Target, an antibiotic biosynthesis monooxygenase from Actinomycetes: MTHAGLWTVLEHRVEGDDAQRALIDALAVVHERWLPRFPGYHSTQFLASPDGRRVLSIVRWTSEADLASFEASGDHQAVMADVEAALATVPGLLDANLSRFHPVRQVQALTDPTRP
Starting binder, a nanobody of 122 residues: QVQLVESGGGLVQAGGSLRLSCAASGSIGGFTGMGWYRQAPGKQRELVAVIIRGDGIIYADSVEGRSTISSDNAKNTVYLQLSSLKPEDTAVYYCNARRYNYSGDRPLQAYWGQGTQVTVSS

Computed backbone of the complex, before any changes:
Amino acid sequence: MTHAGLWTVLEHRVEGDDAQRALIDALAVVHERWLPRFPGYHSTQFLASPDGRRVLSIVRWTSEADLASFEASGDHQAVMADVEAALATVPGLLDANLSRFHPVRQVQALTDPTRP
Amino acid sequence: QVQLVESGGGLVQAGGSLRLSCAASGSIGGFTGMGWYRQAPGKQRELVAVIIRGDGIIYADSVEGRSTISSDNAKNTVYLQLSSLKPEDTAVYYCNARRYNYSGDRPLQAYWGQGTQVTVSS
């Protein structure tokens, strides 16, 4: 059975708080400019670790095929060039690791604590 | 395992020019970004100029119009020409090269030189 969605998780390691903030700001501009245009893009969430040393960029795609279409698109090189330009403004970027996941199960909080 | 060696720094009068060189121990054609950063005393390291794959060039606002970055792939060298130098350009200048490959599990490889001092006297 195929999984419906695909999440990419890109972890960047950075030198400290200033680089962490700069990286999130720079990448967010690129994601806002390009990704909403592509079929199957759902969202990007940027997470900052409390110790100032890591950033997670979690991109949710509705299907693996939609991600593959983005990667094969004629605009993909322009998106990657904008990412490179953004990264150039963050000299404290040390490392990166990319992982892919299928979303399987979610547990949610109660929506209204005043209701049963 | 790529080594980057900067040269061309030194003492210069305000209004003068310098050409910085960064020689790589291997081919530079595979890097997705290569260029120059600088760090003045008490300040954070900042971008000066970078060449991006696909022939993009980015200059920091503080040096735009006064700097030119270029490369010579046959010599595995990247150059930064600085002109109309000001005392605020005084800093250690660092060469940086990066490969960023978004299809791999380890998408970033980055290398830094040891730096070359530029001092601009008034």

Everything below, structures and outcomes alike, is computed by a model and not measured, so whether any of these designs really binds is unknown. Residues are numbered sequentially along each chain.

The site on the target combines a helix, a strand and the loop between them. The helix offers Asp82, Glu84, Ala85, Leu87 and Ala88; the loop offers Val90, Pro91 and Leu93; the strand runs from Leu94 through Asp95, Ala96, Asn97 and Leu98 to Arg100. It is a largely nonpolar surface dotted with acids. In the starting model, the binder's CDR1 and CDR2 lie over the helix, while its long CDR3 reaches both helix and strand. Framework residues Tyr37, Arg45 and Trp112 pack against the target's Pro91, and Gln44 hydrogen-bonds to its Asp18. Each design below changes one or two binder residues of the incumbent, the best design so far.

Q: What happens with Tyr100→Leu and Leu108→Asp, both in CDR3? Tyr100 hydrogen-bonds to the target's His12 and packs against His12, Leu87 and Ala96. Leu108 packs against Leu93 and Asp95.

A: The pair is predicted to be severely damaging, and the model no longer places the binder with confidence. One likely contributor is Asp108, which would bring a negative charge close to the target's own Asp95. The two changes can't be separated, and the incumbent stays.

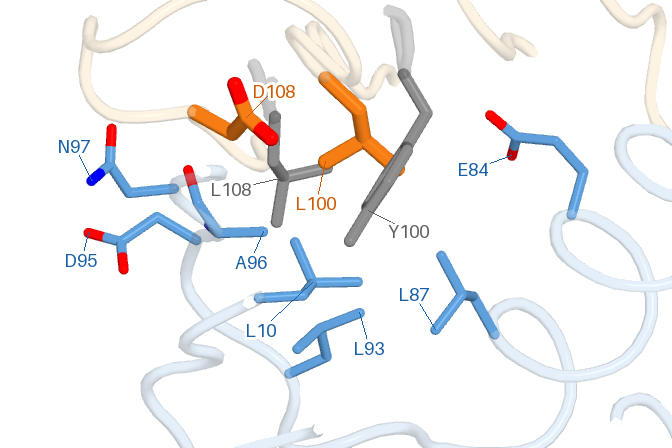
Tyr100→Leu and Leu108→Asp beside target residues Leu87, Leu93, Asp95 and Ala96, with the old side chains in gray, the new ones in orange and the target's in blue. Only one of the repeated predictions is pictured each time, with dashes for its possible hydrogen bonds; the text goes by what most predictions agree on, which may be fewer bonds.

Q: Next come Gly33→Tyr in CDR1 and Arg106→Lys in CDR3. Gly33 only grazes the target's Glu84, while Arg106 forms a salt bridge with Asp95. How does the design fare?

A: It ranks far lower than the incumbent, again without a dependable pose. Lysine keeps the positive charge, so charge alone doesn't account for the drop. A large ring where there was no side chain may be the bigger disturbance, but this pairing can't show that. Neither change is kept.

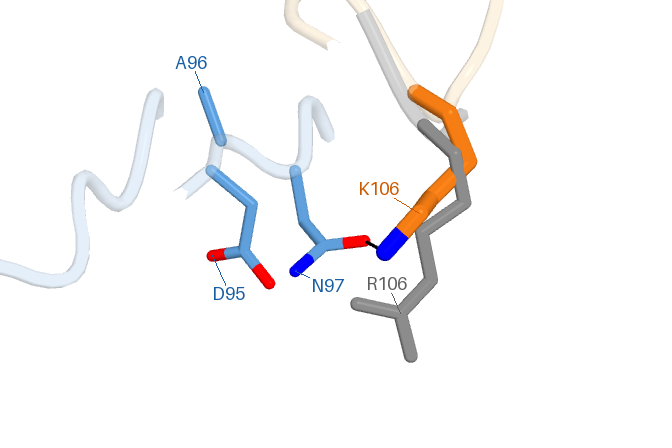
Arg106→Lys, with target residues Asp95, Ala96 and Asn97.

Q: Can Ile58→Met in CDR2 and Asp105→Thr in CDR3 do better? Ile58 packs against the target's Ala85. Asp105 pairs with Leu98, backbone to backbone.

A: This design is more likely to bind, by the model, and becomes the new incumbent with both changes. Met58 still packs against Ala85, and Thr105 keeps the backbone pairing. Nearby, Ile52 gains contact with Ala85, while Thr32 keeps its hydrogen bond to Glu84 but loses its packing there. The contacts hardly explain the gain; removing a negative charge from a binder that faces several acids may help.

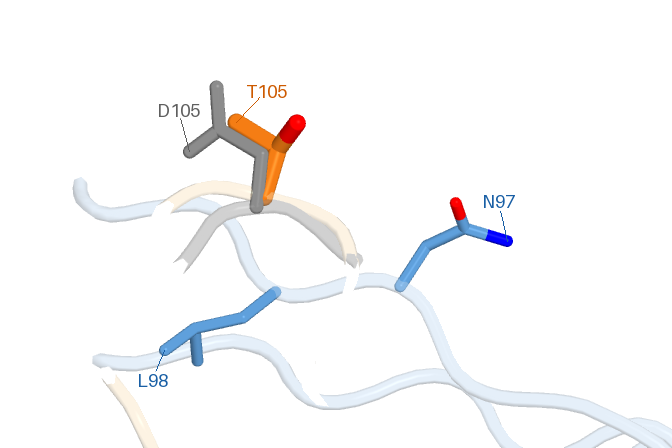
Asp105→Thr next to target residues Asn97 and Leu98.

Q: What if two side chains are trimmed, Thr32→Ser in CDR1 and Thr105→Gly in CDR3? Thr32 hydrogen-bonds to the target's Glu84, and Thr105 holds the backbone pairing with Leu98.

A: The model ranks the result far below the incumbent, which stands. Ser32 packs against Glu84 but no longer hydrogen-bonds to it, and Gly105 retains the backbone pairing. Elsewhere, Tyr100 loses its hydrogen bond to His12. Glycine's extra flexibility may loosen the loop, though the contacts don't settle which change matters more.

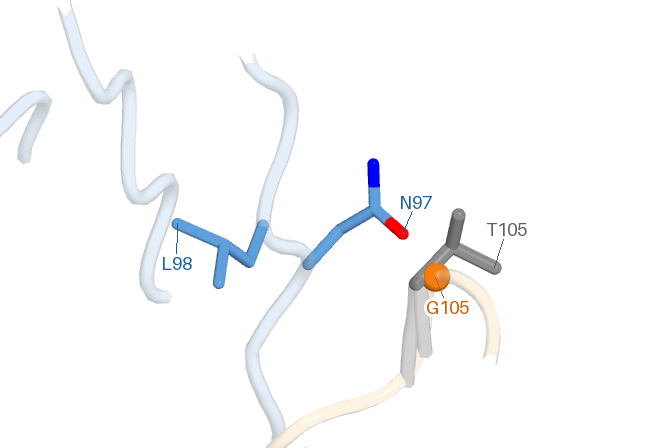
Thr105→Gly, shown with target residues Asn97 and Leu98.

Q: How about Ile52→Tyr in CDR2 with Arg98→Val in CDR3? Ile52 packs against the target's Ala81, Glu84 and Ala85. Arg98 forms a salt bridge with Glu84 and packs against Leu87.

A: Strongly damaging, the model predicts, with no trustworthy placement of the binder. Valine carries no charge, so Glu84 would lose its salt-bridge partner, a plausible part of the cost. The larger ring at 52 may matter too, and the incumbent is unchanged.

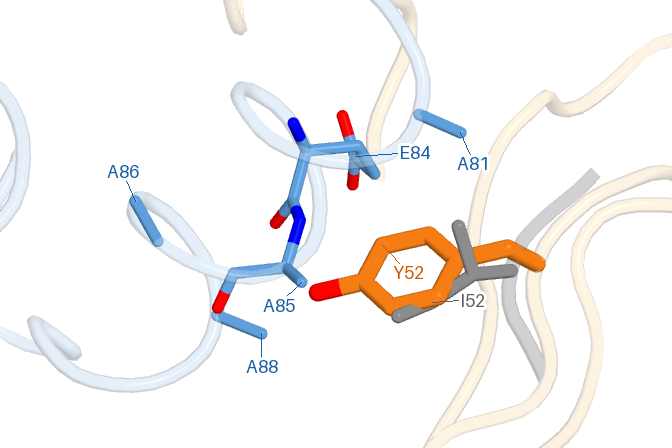
Ile52→Tyr, laid onto the earlier design's pose, around target residues Ala81, Glu84, Ala85 and Ala88.

Q: Does the interface accept Tyr100→Phe and Thr105→Ile, both in CDR3? Tyr100 hydrogen-bonds to the target's His12 and packs against Leu87, and Thr105 pairs with the backbone of Leu98.

A: The design is less likely to bind, by the model, and is dropped. Phe100 packs against Glu84 and Leu87 but, lacking a hydroxyl, can't replace the hydrogen bond to His12. Ile105 merely grazes Asn97 and Leu98, and the backbone pairing is gone. The salt bridge from Arg106 to Asp95 disappears as well, so the loss has no single clear source.

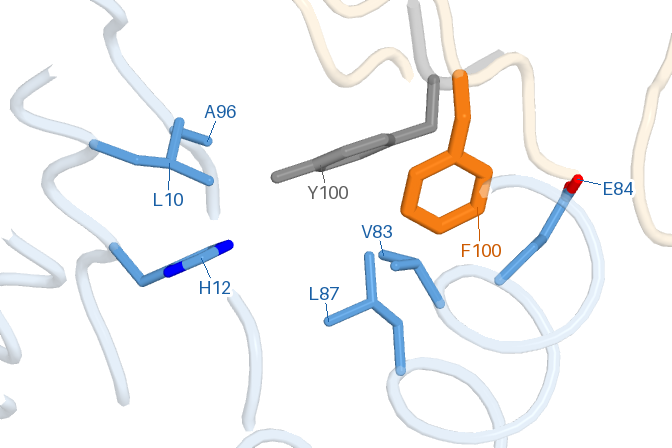
Tyr100→Phe, with target residues His12, Glu84, Leu87 and Ala96 among those drawn.

Q: Consider Ile52→Phe in CDR2 and Arg106→Asn in CDR3. Ile52 packs against the target's Ala81, Glu84 and Ala85; Arg106 forms the salt bridge with Asp95.

A: A large predicted loss follows, and neither change carries forward. Phe52 does find packing, against Glu84, Ala85 and Ala88. Asn106 makes only slight contact with Ala96, and being neutral it can't restore the salt bridge, which probably contributes. Tyr100 also loses its hydrogen bond to His12.

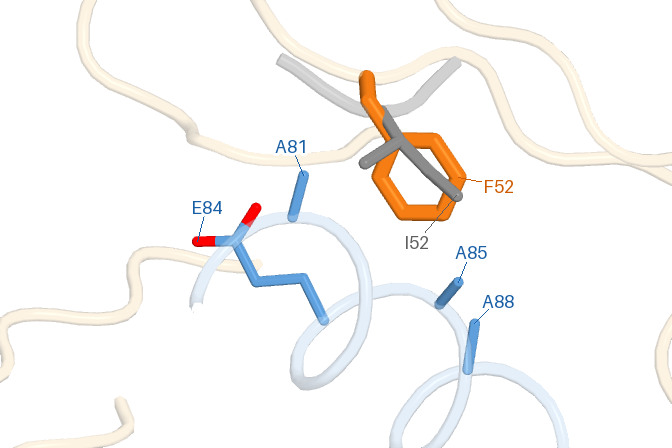
Ile52→Phe, with target residues Ala81, Glu84, Ala85 and Ala88.

Q: Now a single change, Ala110→Val, near the end of CDR3. Ala110 has no steady contact with the target. Is there anything to gain?

A: The change is predicted to be advantageous, and Val110 joins Met58 and Thr105 in the incumbent. Its own contact is light, a brush against Leu93 and Leu94, where a slightly larger nonpolar side chain plausibly suits the leucines. Other contacts also appear: Thr32 packs against Glu84, Arg98 against Ala88, and Arg106 adds a hydrogen bond to Asn97.

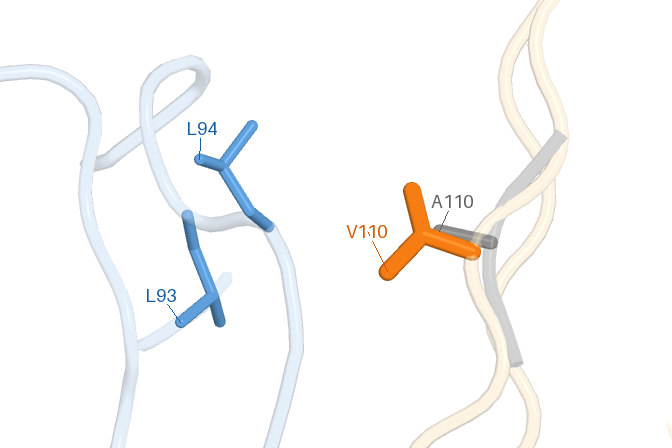
Ala110→Val near target residues Leu93 and Leu94.

Q: What do Arg98→Gly and Thr105→Asn do to CDR3? Arg98 forms a salt bridge with the target's Glu84 and packs against Leu87 and Ala88, and Thr105 pairs with Leu98 through the backbone.

A: This design ranks much lower, and its pose can't be trusted. Glycine has no side chain to supply either the charge or the packing of Arg98, which probably accounts for some of the loss. Asn105 may add to it. The incumbent remains.

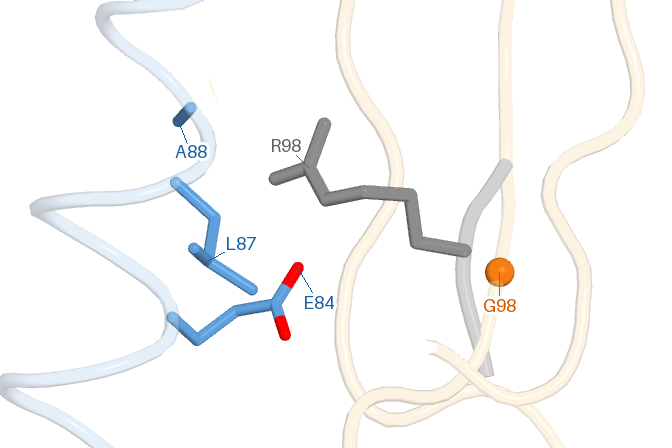
Arg98→Gly, laid onto the earlier design's pose, with target residues Glu84, Leu87 and Ala88.

Q: And if position 98 changes alone, Arg98→Glu? The arginine still has its salt bridge with the target's Glu84 and its packing against Leu87 and Ala88.

A: By the model, binding becomes far less likely, and no confident arrangement emerges. With nothing else altered, the loss belongs to this substitution. The likely reason is charge: a glutamate here would face Glu84 with the same sign, turning attraction into repulsion. Arg98 stays.

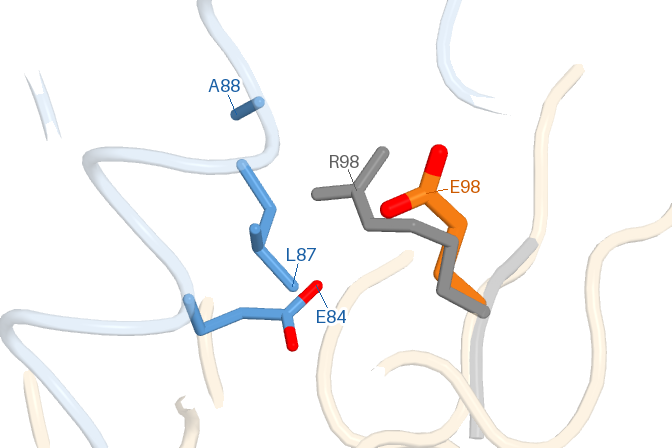
Arg98→Glu, laid onto the earlier design's pose, with target residues Glu84, Leu87 and Ala88.

Q: Position 106 also gets a solo test, Arg106→Tyr. The arginine forms a salt bridge with the target's Asp95 and hydrogen-bonds to Asn97. Can an aromatic ring stand in?

A: Not according to the prediction, which is plainly lower, so Arg106 is retained. Tyr106 has only faint contact with Ala96 and Asn97. Val110 now packs against Leu94, but Tyr100 loses its hydrogen bond to His12. A neutral side chain can't replace the salt bridge to Asp95, the likeliest reason for the drop.

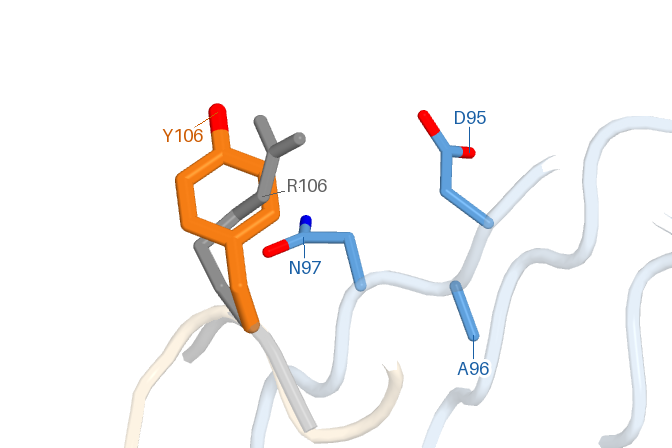
Arg106→Tyr, with target residues Asp95, Ala96 and Asn97.

Q: Does the hydroxyl of Tyr102 matter? Tyr102→Phe removes it. The tyrosine packs against the target's Met80 and Leu98, and its backbone hydrogen-bonds to Arg100.

A: The change is predicted to be tolerated, with almost no difference in rank, and the incumbent keeps its tyrosine. Phe102 packs against Leu10, Met80 and Leu98, though the backbone hydrogen bond to Arg100 is no longer seen. The ring's packing on nonpolar residues probably matters more here than its hydroxyl.

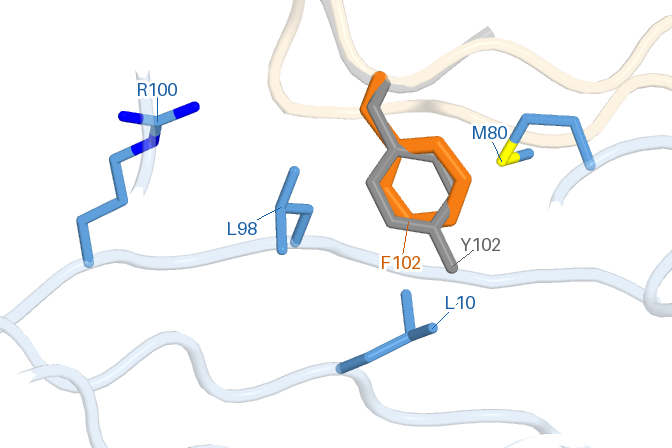
Tyr102→Phe among target residues Leu10, Met80, Leu98 and Arg100.

Q: What about Met58→Arg in CDR2 together with Thr105→Ile in CDR3? Met58 packs against the target's Ala85, and Thr105 has its backbone pairing with Leu98.

A: The pair ranks lower, and both changes are discarded. Arg58 touches Ala85 only lightly, while Ile105 keeps the backbone pairing. A charged side chain is probably a poorer match than methionine for a small nonpolar alanine, but isoleucine at 105 could share the blame.

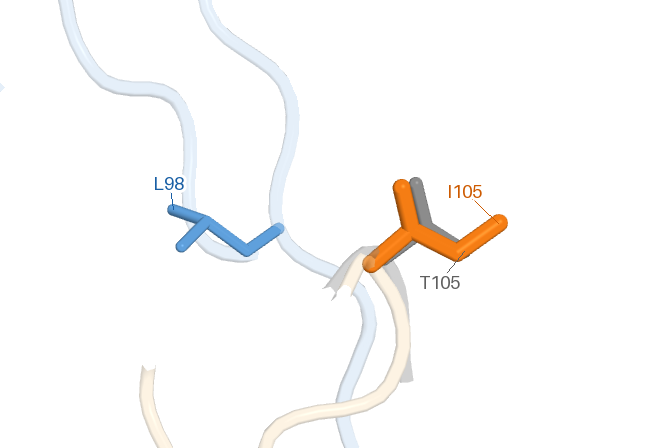
Thr105→Ile beside the target's Leu98.

Q: Two glycines now gain side chains, Gly33→Gln in CDR1 and Gly56→Arg in CDR2. Gly33 just grazes the target's Glu84, and Gly56 has no steady contact. What changes?

A: The design is predicted to be better, and Gln33 and Arg56 enter the incumbent. Arg56 forms a salt bridge with Asp82, a likely source of the gain, whereas Gln33 only skims Glu84 and Ala88. The surroundings rearrange. Arg53 takes over the salt bridge with Glu84, Arg98 turns to hydrogen-bond to the backbone of Leu87 and Val90, and Thr32 lets go of Glu84.

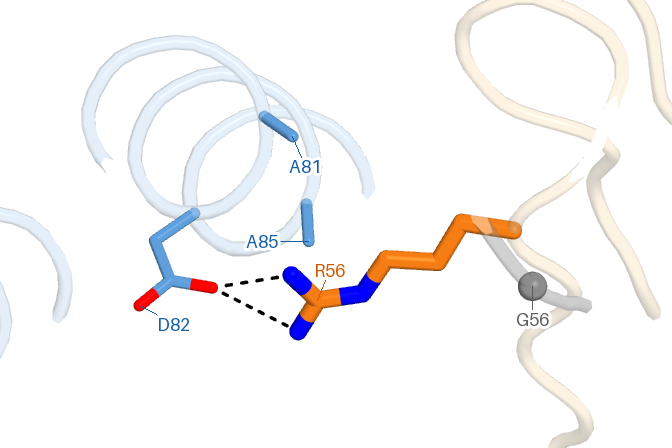
Gly56→Arg, with target residues Ala81, Asp82 and Ala85.

Q: Are both neighboring arginines needed? Arg53→Ser in CDR2 and Arg98→Lys in CDR3 test them together. Arg53 hydrogen-bonds to the target's Gln77 and forms a salt bridge with Glu84; Arg98 hydrogen-bonds to the backbone of Leu87 and Val90.

A: The double change is predicted to be damaging, and the incumbent holds. Ser53 scarcely meets Glu84, and Lys98 has only loose contact with Leu87, Ala88 and Leu93. Thr32 and Gln33 pick up hydrogen bonds to Glu84, evidently not enough to compensate. Serine has no charge for a salt bridge, a probable part of the cost, but the share due to Lys98 is unknown.

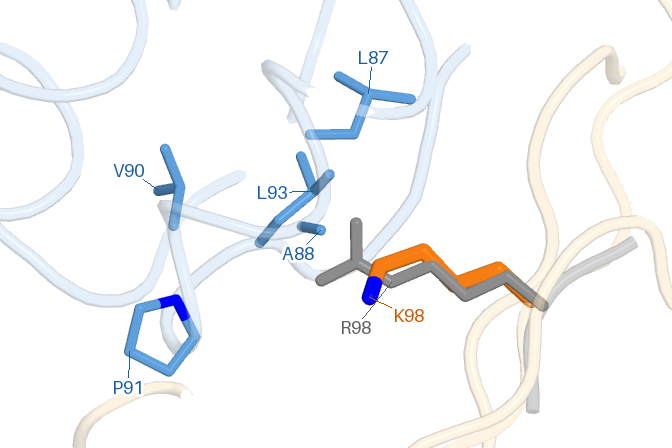
Arg98→Lys, with target residues Leu87, Ala88, Val90 and Leu93 among those drawn.

Q: Finally, Gly104→Ser and Thr105→Lys, side by side in CDR3. Gly104 lightly touches the target's Leu98, and Thr105 pairs with it through the backbone. Does the pair shift the ranking?

A: Hardly at all: the model rates the two designs about equal, and the incumbent stays. Ser104 touches Leu98 as lightly as glycine did, and Lys105 preserves the backbone pairing. Since that pairing doesn't rely on the side chain, a lysine can probably be accommodated.

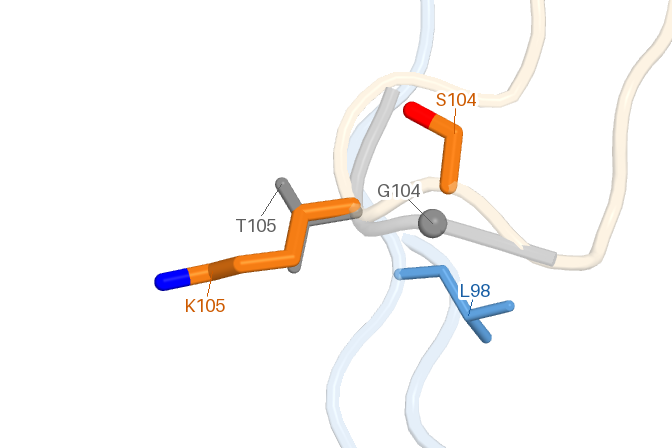
Gly104→Ser and Thr105→Lys beside the target's Leu98.

The best design overall is therefore the incumbent carrying Gln33, Arg56, Met58, Thr105 and Val110, and it is predicted to be far more likely to bind than the starting nanobody: QVQLVESGGGLVQAGGSLRLSCAASGSIGGFTQMGWYRQAPGKQRELVAVIIRGDRIMYADSVEGRSTISSDNAKNTVYLQLSSLKPEDTAVYYCNARRYNYSGTRPLQVYWGQGTQVTVSS

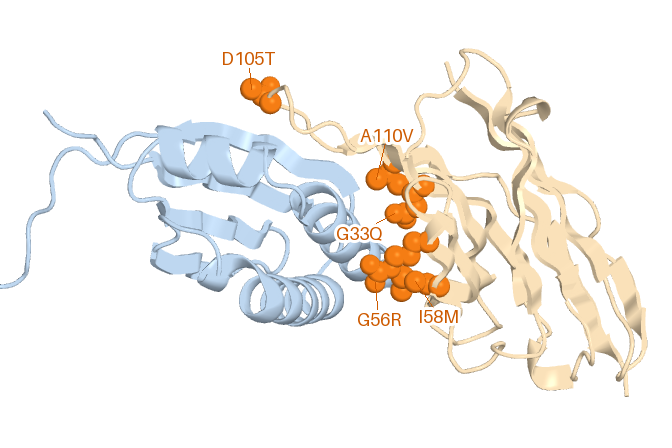
The whole final complex, with the target in pale blue, the binder in pale orange and the side chains that differ from the start as orange spheres.

What does this target want from a binder? Above all, the predictions favor positive charge opposite its acids. Position 98 wants arginine: glutamate alone is badly damaging there, and every other replacement tried sits in a losing design. Position 106 also favors arginine, opposite Asp95; tyrosine alone is worse, and lysine and asparagine fail in company. Arg53 and Arg56 appear useful against Glu84 and Asp82, though neither has been tested alone.

Between the charges, the surface favors nonpolar packing. Position 102 needs an aromatic ring, with or without the hydroxyl, over Met80 and Leu98. Isoleucine at 52 and methionine at 58 suit the helix around Ala85, and a small nonpolar valine at 110 helps near Leu93 and Leu94. Tyr100 and Leu108 look worth keeping, on evidence from paired changes only.

Position 105 contributes mainly through its backbone. Threonine serves well and lysine seems acceptable, while glycine, asparagine and isoleucine appear only in losing pairs. The things to avoid are acids facing Glu84 or, more tentatively, Asp95, and neutral replacements for the arginines that meet them. A bulky ring at 33 or 52 is also a risk, though a less certain one.